# Recognizing D-3-phosphoglycerate dehydrogenase with a helical minibinder

The target is D-3-phosphoglycerate dehydrogenase from Streptomycetaceae, a member of the enzyme family that begins serine biosynthesis. Its binding site combines a hydrophobic patch, a short helix and a rim of charged side chains. The binder has 70 residues in three helices.

Target sequence: MGRLVMPECDGYPHLAELVRRCPGGDAVELHDGPCTTSSQLAERIRGARTVLHFFNGRPLDTDVLRGERPQQVVVAGPAAPVVDVDAARSAGIAVYDVPGLAADSVAEFTLTLLLMLAHRVPTAVGDATGWQPSAGRELTGRLLGIVGWGRIGSRVARLAQGIGMRVAAWSPSLDEDTARAAGVALLPLDTLLGSADAVSLHLRATPQTQEIIDARRLALLGPRALLVNTARAALLDMAELRRRLTAGLLGGVALDVFDVEPLPPGDPLRSHPNALVTPHMAWMTDDAVGRFLAAALAFATSGDAGTGPVRRLV

Starting binder: HKTHEERRKEALAEFRRSFKETFGSPKGNEIYRFLKDVLLAKLERAKLSGDEEENIAEIQAYLKAIEADR

Backbone model:
Amino acid sequence: MGRLVMPECDGYPHLAELVRRCPGGDAVELHDGPCTTSSQLAERIRGARTVLHFFNGRPLDTDVLRGERPQQVVVAGPAAPVVDVDAARSAGIAVYDVPGLAADSVAEFTLTLLLMLAHRVPTAVGDATGWQPSAGRELTGRLLGIVGWGRIGSRVARLAQGIGMRVAAWSPSLDEDTARAAGVALLPLDTLLGSADAVSLHLRATPQTQEIIDARRLALLGPRALLVNTARAALLDMAELRRRLTAGLLGGVALDVFDVEPLPPGDPLRSHPNALVTPHMAWMTDDAVGRFLAAALAFATSGDAGTGPVRRLV
Amino acid sequence: HKTHEERRKEALAEFRRSFKETFGSPKGNEIYRFLKDVLLAKLERAKLSGDEEENIAEIQAYLKAIEADR
Repeated sequence: MGRLVMPECDGYPHLAELVRRCPGGDAVELHDGPCTTSSQLAERIRGARTVLHFFNGRPLDTDVLRGERPQQVVVAGPAAPVVDVDAARSAGIAVYDVPGLAADSVAEFTLTLLLMLAHRVPTAVGDATGWQPSAGRELTGRLLGIVGWGRIGSRVARLAQGIGMRVAAWSPSLDEDTARAAGVALLPLDTLLGSADAVSLHLRATPQTQEIIDARRLALLGPRALLVNTARAALLDMAELRRRLTAGLLGGVALDVFDVEPLPPGDPLRSHPNALVTPHMAWMTDDAVGRFLAAALAFATSGDAGTGPVRRLV
Repeated sequence: HKTHEERRKEALAEFRRSFKETFGSPKGNEIYRFLKDVLLAKLERAKLSGDEEENIAEIQAYLKAIEADR
């Protein structure tokens, strides 16, 4: 077998340790630490058959890949953030990735945020000096609106049903049979927004979904409605969202994603009593990372991309 | 600049417009039954918890709208 090189371990705490613990991890020429220059990348991957990379690491410099021409790049996670797939194709480099293995983590985190909003947990724990209870609302029997139906949205729906919520959904391609099989009502988007007690966003960010929840649609949300976004900030008119929060026109919002990340320390969202903000961490569990690494390593050491979670992009 | 009351009236009108687009089909009947159950449950909870009269009236307005537009 040719050399299997991981040119950096960055983008997750103790990533190198997790790689070493995986079956097949002892076969990896592992560079523990960031790869900060094109020269470092070239030196580290020279002569490699396979380059193994983590999706939350640094983008792999296209010119370096073109010059060193490994046979393949295998990304633990989705490739798009770190590999220019078209450029790799043009250079004769195969690209494999591992989509969708964080879906359980993101779905659980979404429900965590929703429950914390409903029970006003951030208010209570943030009051270091008052030690005052804050009355919440039960979610059981209330309507959750899912905007976006995929690996994550469908899991959130099932979890919400598990705590007794009713679920309605809208997605560009969601059909009635799929919704019915999941026990979910398929509603038009504006109808969903106007009727839901809570709304959770699970759409991909595309030109077609840019600010799909605009000022008009935000106004459809009731004054006590909860909004959760663990997908992409680009889905929302953030300026209008902030204005509505300041005006007391929304029950609460939980955001794991922002226009500018990290969210600046002085940003009013960090201290707003009806906002719960987290630093883009919905995917971040040892479980999800372990699954990404295990799938990538199993492929990289055996070459079997058959029915497994590994996808060939080029 | 729009008042809170004006914004809530506009939200109801947009909801009605969206619901009316489903009117007159088997799917529209299914949506109506679902929304009725949801809104009746919201109303019952709002009354039981002693919610503000304005919020209770709004839920009633949504119920009235789906009945009129079904």

In the starting complex, the binder's second helix lays Ile31 and Phe34 on the patch, which includes target Leu143, Ala168, Ala185 and Leu187. Its first helix crosses target Asp190, Thr191 and Leu220, and binder Arg8 hydrogen-bonds to the backbone of target Ala219 and Leu221.

All structures and changes in binding described here come from a computational model, without experimental measurement. Each variant is made from, and compared with, the baseline, meaning the best design so far.

## The third helix

A65G is predicted to weaken binding. Neither the binder's alanine nor the glycine holds a steady target contact, and binder Glu14 and Lys27 lose contacts elsewhere. Glycine makes helices more flexible, a cost that probably goes unrepaid in this pose. The starting design remains the baseline.

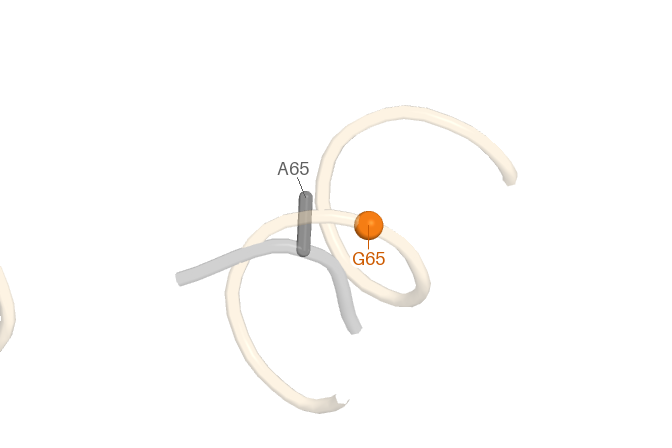
A65G, with no target residue near enough to draw; close-ups show old side chains in gray, new ones in orange and target residues in blue. Throughout, dashed lines are the polar contacts of just the one model drawn; the text follows the consensus of the predictions, so the two can differ.

K64R, in the same helix, is predicted to strengthen binding. The positive charge stays, and neither side chain engages the target steadily, so the contacts do not explain the gain. Arg64 joins the baseline.

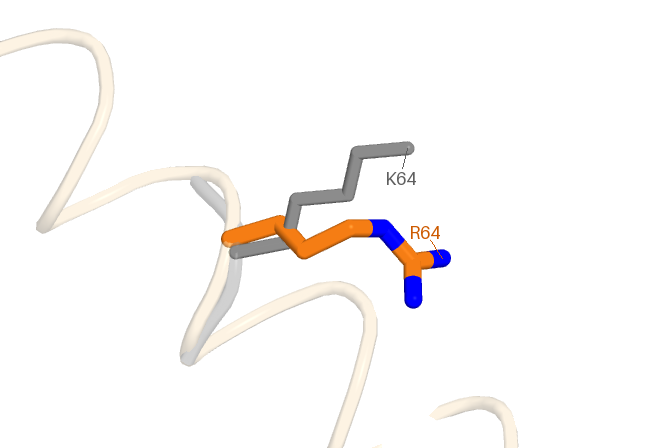
K64R, with no target residue close enough to appear.

## The first helix and its surroundings

Together, H4F, S18I and K27D are predicted to weaken binding greatly. Binder Ser18 hydrogen-bonds to target Thr191, whereas isoleucine offers only nonpolar contact. Phe4 meets target Pro223 where histidine met Leu249, and loop residue Asp27 puts negative charge beside target Glu176. The pose shifts and Arg8 loses its backbone bonds. Lost hydrogen bonding and charge repulsion may both contribute, and the variant is dropped.

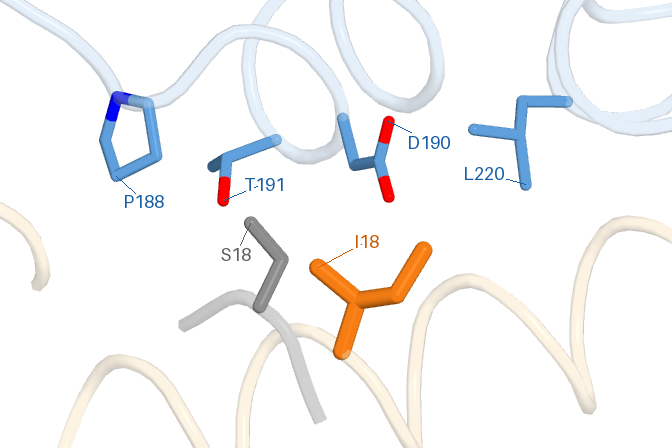
S18I beside target Pro188, Asp190, Thr191 and Leu220.

A large predicted weakening follows E54I with A57L. These third-helix positions have no steady target contact before or after, so the added hydrophobic surface finds no partner. Binder Ala11 and Tyr62 gain contacts, but Arg8 lets go of the target backbone. Any effect seems indirect, and the baseline stands.

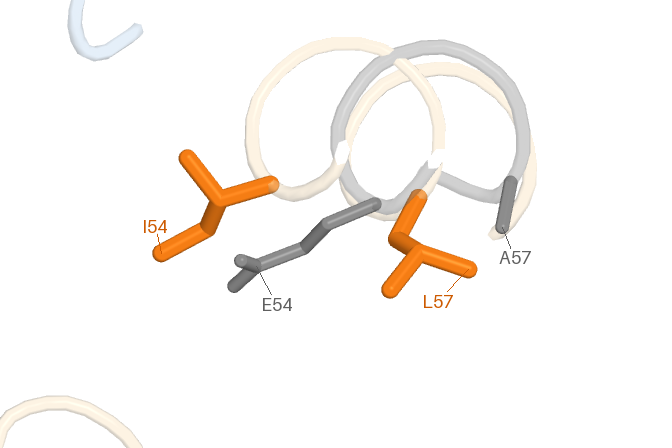
E54I and A57L, with no target residue within drawing range.

The combination H4W, R7Y and L35Y is also predicted to weaken binding severely. In the baseline, binder His4 touches target Leu249, Arg7 lies near the like-charged Arg244, and Leu35 in the second helix rests on Thr191. The variant cannot be placed on the target with confidence. Its larger aromatic side chains may crowd the interface, though none can be blamed alone. It is set aside.

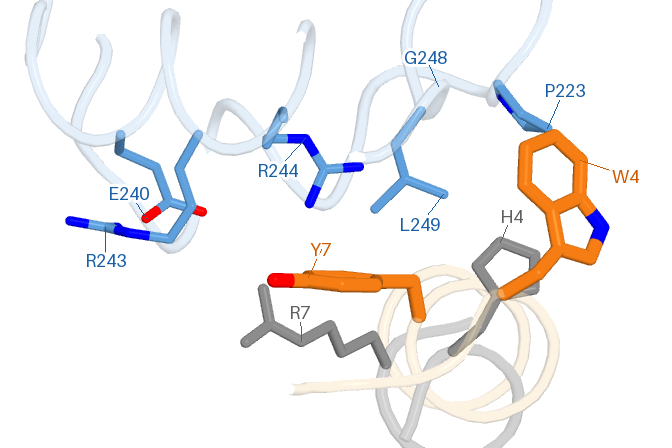
R7Y and H4W near target Pro223, Glu240, Arg243, Arg244 and Leu249.

## The hydrophobic patch and its charged rim

F34L, K42P and R45K, all in the second helix, are predicted to weaken binding sharply, leaving no reliable model of the complex. Baseline Phe34 covers target Leu143, Ala168 and Ala185, Lys42 grazes the stretch around Ser195, and Arg45 forms a salt bridge with Asp197. Leucine offers less surface, lysine has fewer hydrogen-bond donors than arginine, and proline disrupts helices. Any of these could matter, and none is kept.

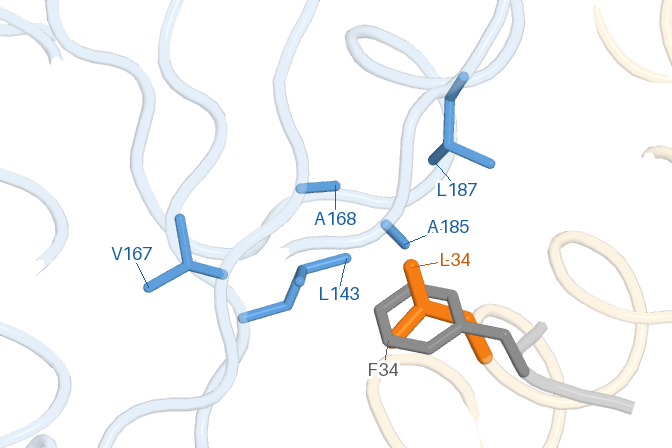
F34L, laid onto the earlier pose, with target Leu143, Val167, Ala168, Ala185 and Leu187.

F34Y alone is predicted to weaken binding greatly. The tyrosine touches target Ala185 and Leu187 but gives up Leu143 and Ala168, and Arg8 again loses its bonds. The added hydroxyl is probably hard to accommodate on this nonpolar surface, displacing the ring. Phe34 stays.

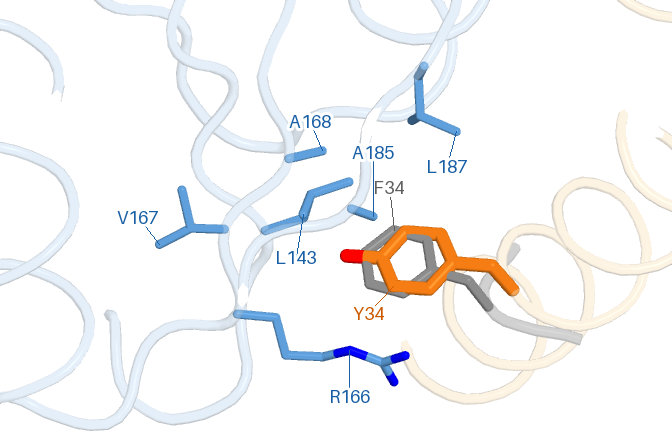
F34Y among target Leu143, Arg166, Ala168, Ala185 and Leu187.

Pairing S49D with A57L is predicted to weaken binding. In the binder's loop, Asp49 forms a salt bridge with target Arg142 where serine had no steady partner, while Leu57 remains out of contact. However, binder Arg45 loses its bridge to Asp197, and Glu14 leaves Leu220. The new ion pair may simply come at the expense of another, and the pair is rejected.

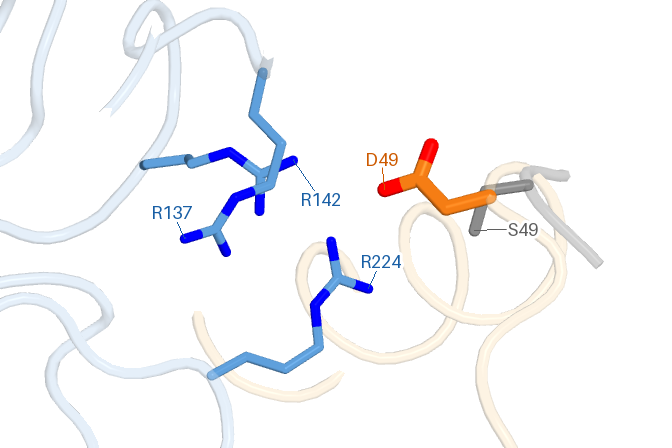
S49D near target Arg137, Arg142 and Arg224.

With I31L, binding is predicted to weaken markedly. Both isomers lie against target Leu187. Binder Lys42 and Tyr62 gain contacts, while Arg8 loses its backbone bonds. Moving the side-chain branch may alter how the second helix sits, but the local contacts do not account for so large an effect. The baseline keeps Ile31.

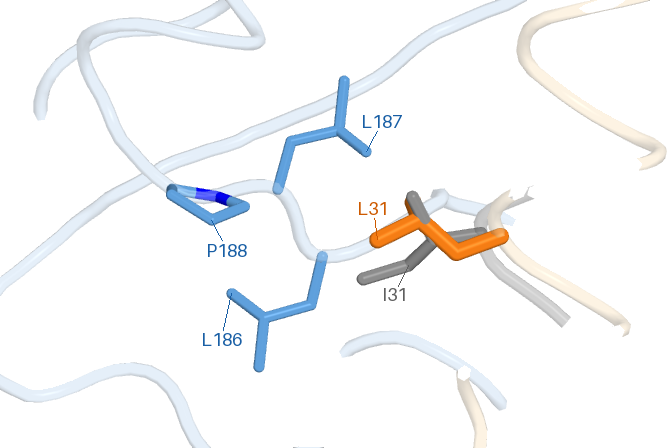
I31L beside target Leu186, Leu187 and Pro188.

I31M, E54I and Y62F together are predicted to strengthen binding. Flexible, unbranched Met31 reaches target Pro188 as well as Leu187. Ile54 meets Arg224, which the glutamate did not steadily touch, and Phe62 settles against Ser195 where tyrosine only brushed Gly194. The pose shifts, adding contacts from binder Phe23, Leu35 and Lys42.

Arg8 loses its bonds here too, so they appear dispensable when other contacts compensate. Ile54 also appeared in an earlier, weaker variant, and the credit here belongs to the set. All three mutations enter the baseline.

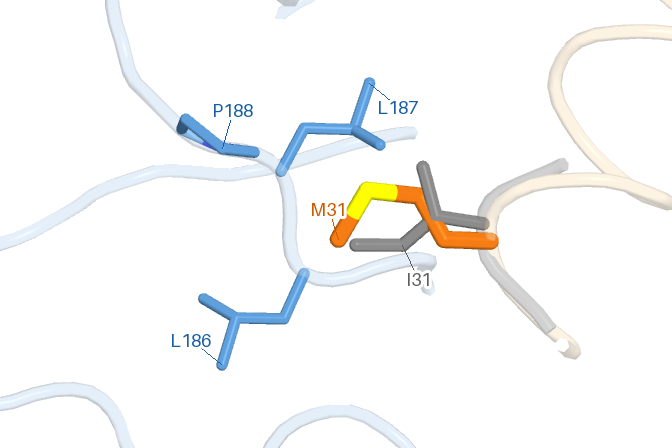
I31M beside target Leu186, Leu187 and Pro188.

## Where the second and third helices meet the target

R33K, I54E and A65G are jointly predicted to weaken binding greatly. Binder position 33 has no steady target contact with either side chain. Glu54 gives up the isoleucine's contact with target Arg224, and Gly65 loses those that alanine now makes with Thr191 and Gly194. The pose moves, undoing the recent gains at Phe23, Leu35 and Lys42. The third helix has probably lost its footing, and the baseline is unchanged.

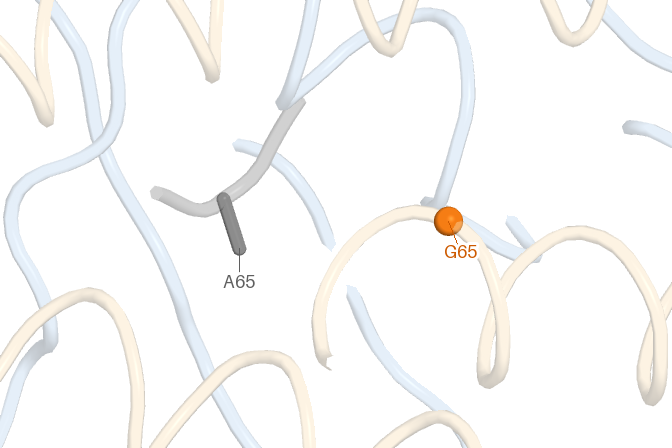
A65G, with the old binder laid onto the new pose and no target residue near enough to draw.

K27E, V38Q and I54E likewise bring a large predicted weakening. Position 27 makes no steady contact either way. Gln38 keeps valine's contact with target Leu143 and adds hydrogen bonds to Arg166, Asp197 and the Ser195 backbone. Yet the pose shifts, binder Lys42 loses its salt bridge to Asp197, and both position 54 and Asn55 release Arg224. Glutamine may compete with Lys42 for partners, though I54E could equally be responsible. Nothing is carried forward.

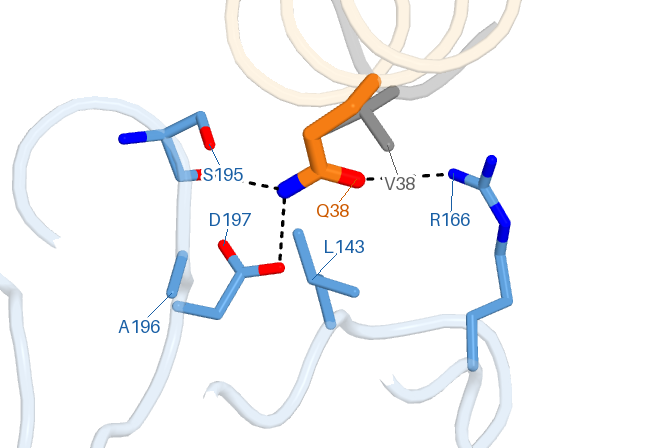
V38Q among target Leu143, Arg166, Ser195, Ala196 and Asp197.

For A41E, K42M and S49E, binding is predicted to weaken drastically, and no dependable pose emerges. Baseline Ala41 and Ser49 only skim target Arg166 and Arg224, but Lys42 bonds to the Ser195 backbone and pairs with Asp197. Methionine can do neither in the lysine's place, and Glu41 adds negative charge near that aspartate. These are plausible, untested causes, and the variant is discarded.

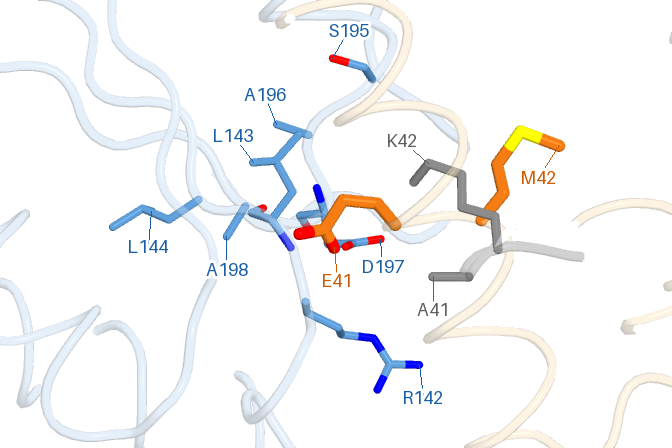
K42M and A41E, laid onto the earlier pose, near target Arg142, Leu143, Ser195 and Asp197.

R33E with A65G is predicted to strengthen binding. Position 33 reverses its charge but still has no steady target contact. Gly65 trades alanine's contacts with target Thr191 and Gly194 for a backbone-to-backbone hydrogen bond with Thr191, and binder Asp69 gains a bond to the Asp190 backbone. Removing the methyl group may let the helices approach more closely. That bond was absent from the earlier Gly65 variants, suggesting that glycine pays only in a suitable pose, although Glu33 may share the credit. Both mutations are kept.

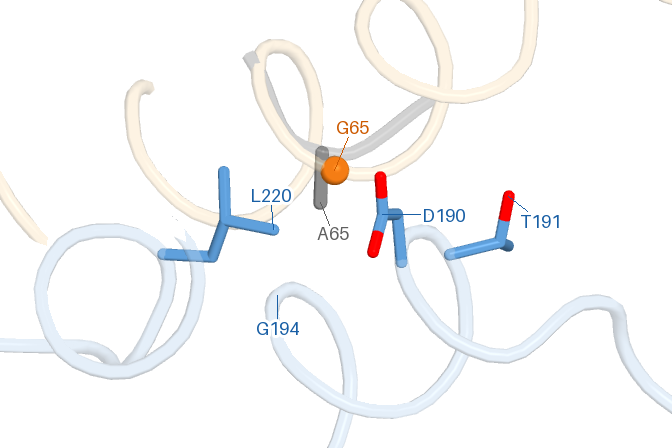
A65G beside target Asp190, Thr191, Gly194 and Leu220.

## What the site asks of a binder

This last variant is the best overall. It carries I31M, R33E, E54I, Y62F, K64R and A65G, and is predicted to bind far more strongly than the starting design, through a confidently modelled interface.

Final binder: HKTHEERRKEALAEFRRSFKETFGSPKGNEMYEFLKDVLLAKLERAKLSGDEEINIAEIQAFLRGIEADR

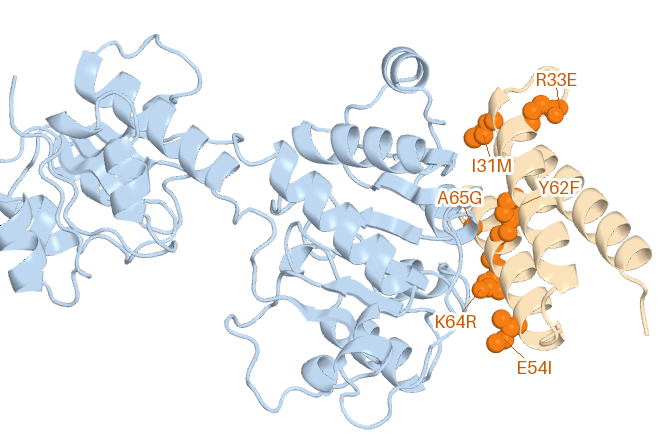
The final complex, with the target in pale blue, the binder in pale orange and side chains changed from the start as orange spheres.

The predictions favor an interface carried by the binder's second and third helices. Nonpolar Met31, Phe34, Leu35 and Val38, helped by Phe23, cover the target surface around Leu143, Leu187 and Pro188. Positively charged Lys42 and Arg45 pair with target Asp197, and Glu30 with Arg180. On the third helix, hydrophobic Ile54 lies against target Pro223 and Arg224, while Asn55 and Glu58 supply polar partners for that arginine. Phe62, tiny Gly65 and Asp69 follow the target helix from Ser195 back to Asp190, bonding to its backbone.

The predictions disfavor tyrosine at binder position 34 and, in the earlier pose, leucine at 31. With less certainty, since these came in combinations, they disfavor replacing Lys42 or returning glutamate to position 54. They also warn against helical glycine that gains no close contact, and against new polar bonds that displace existing ones.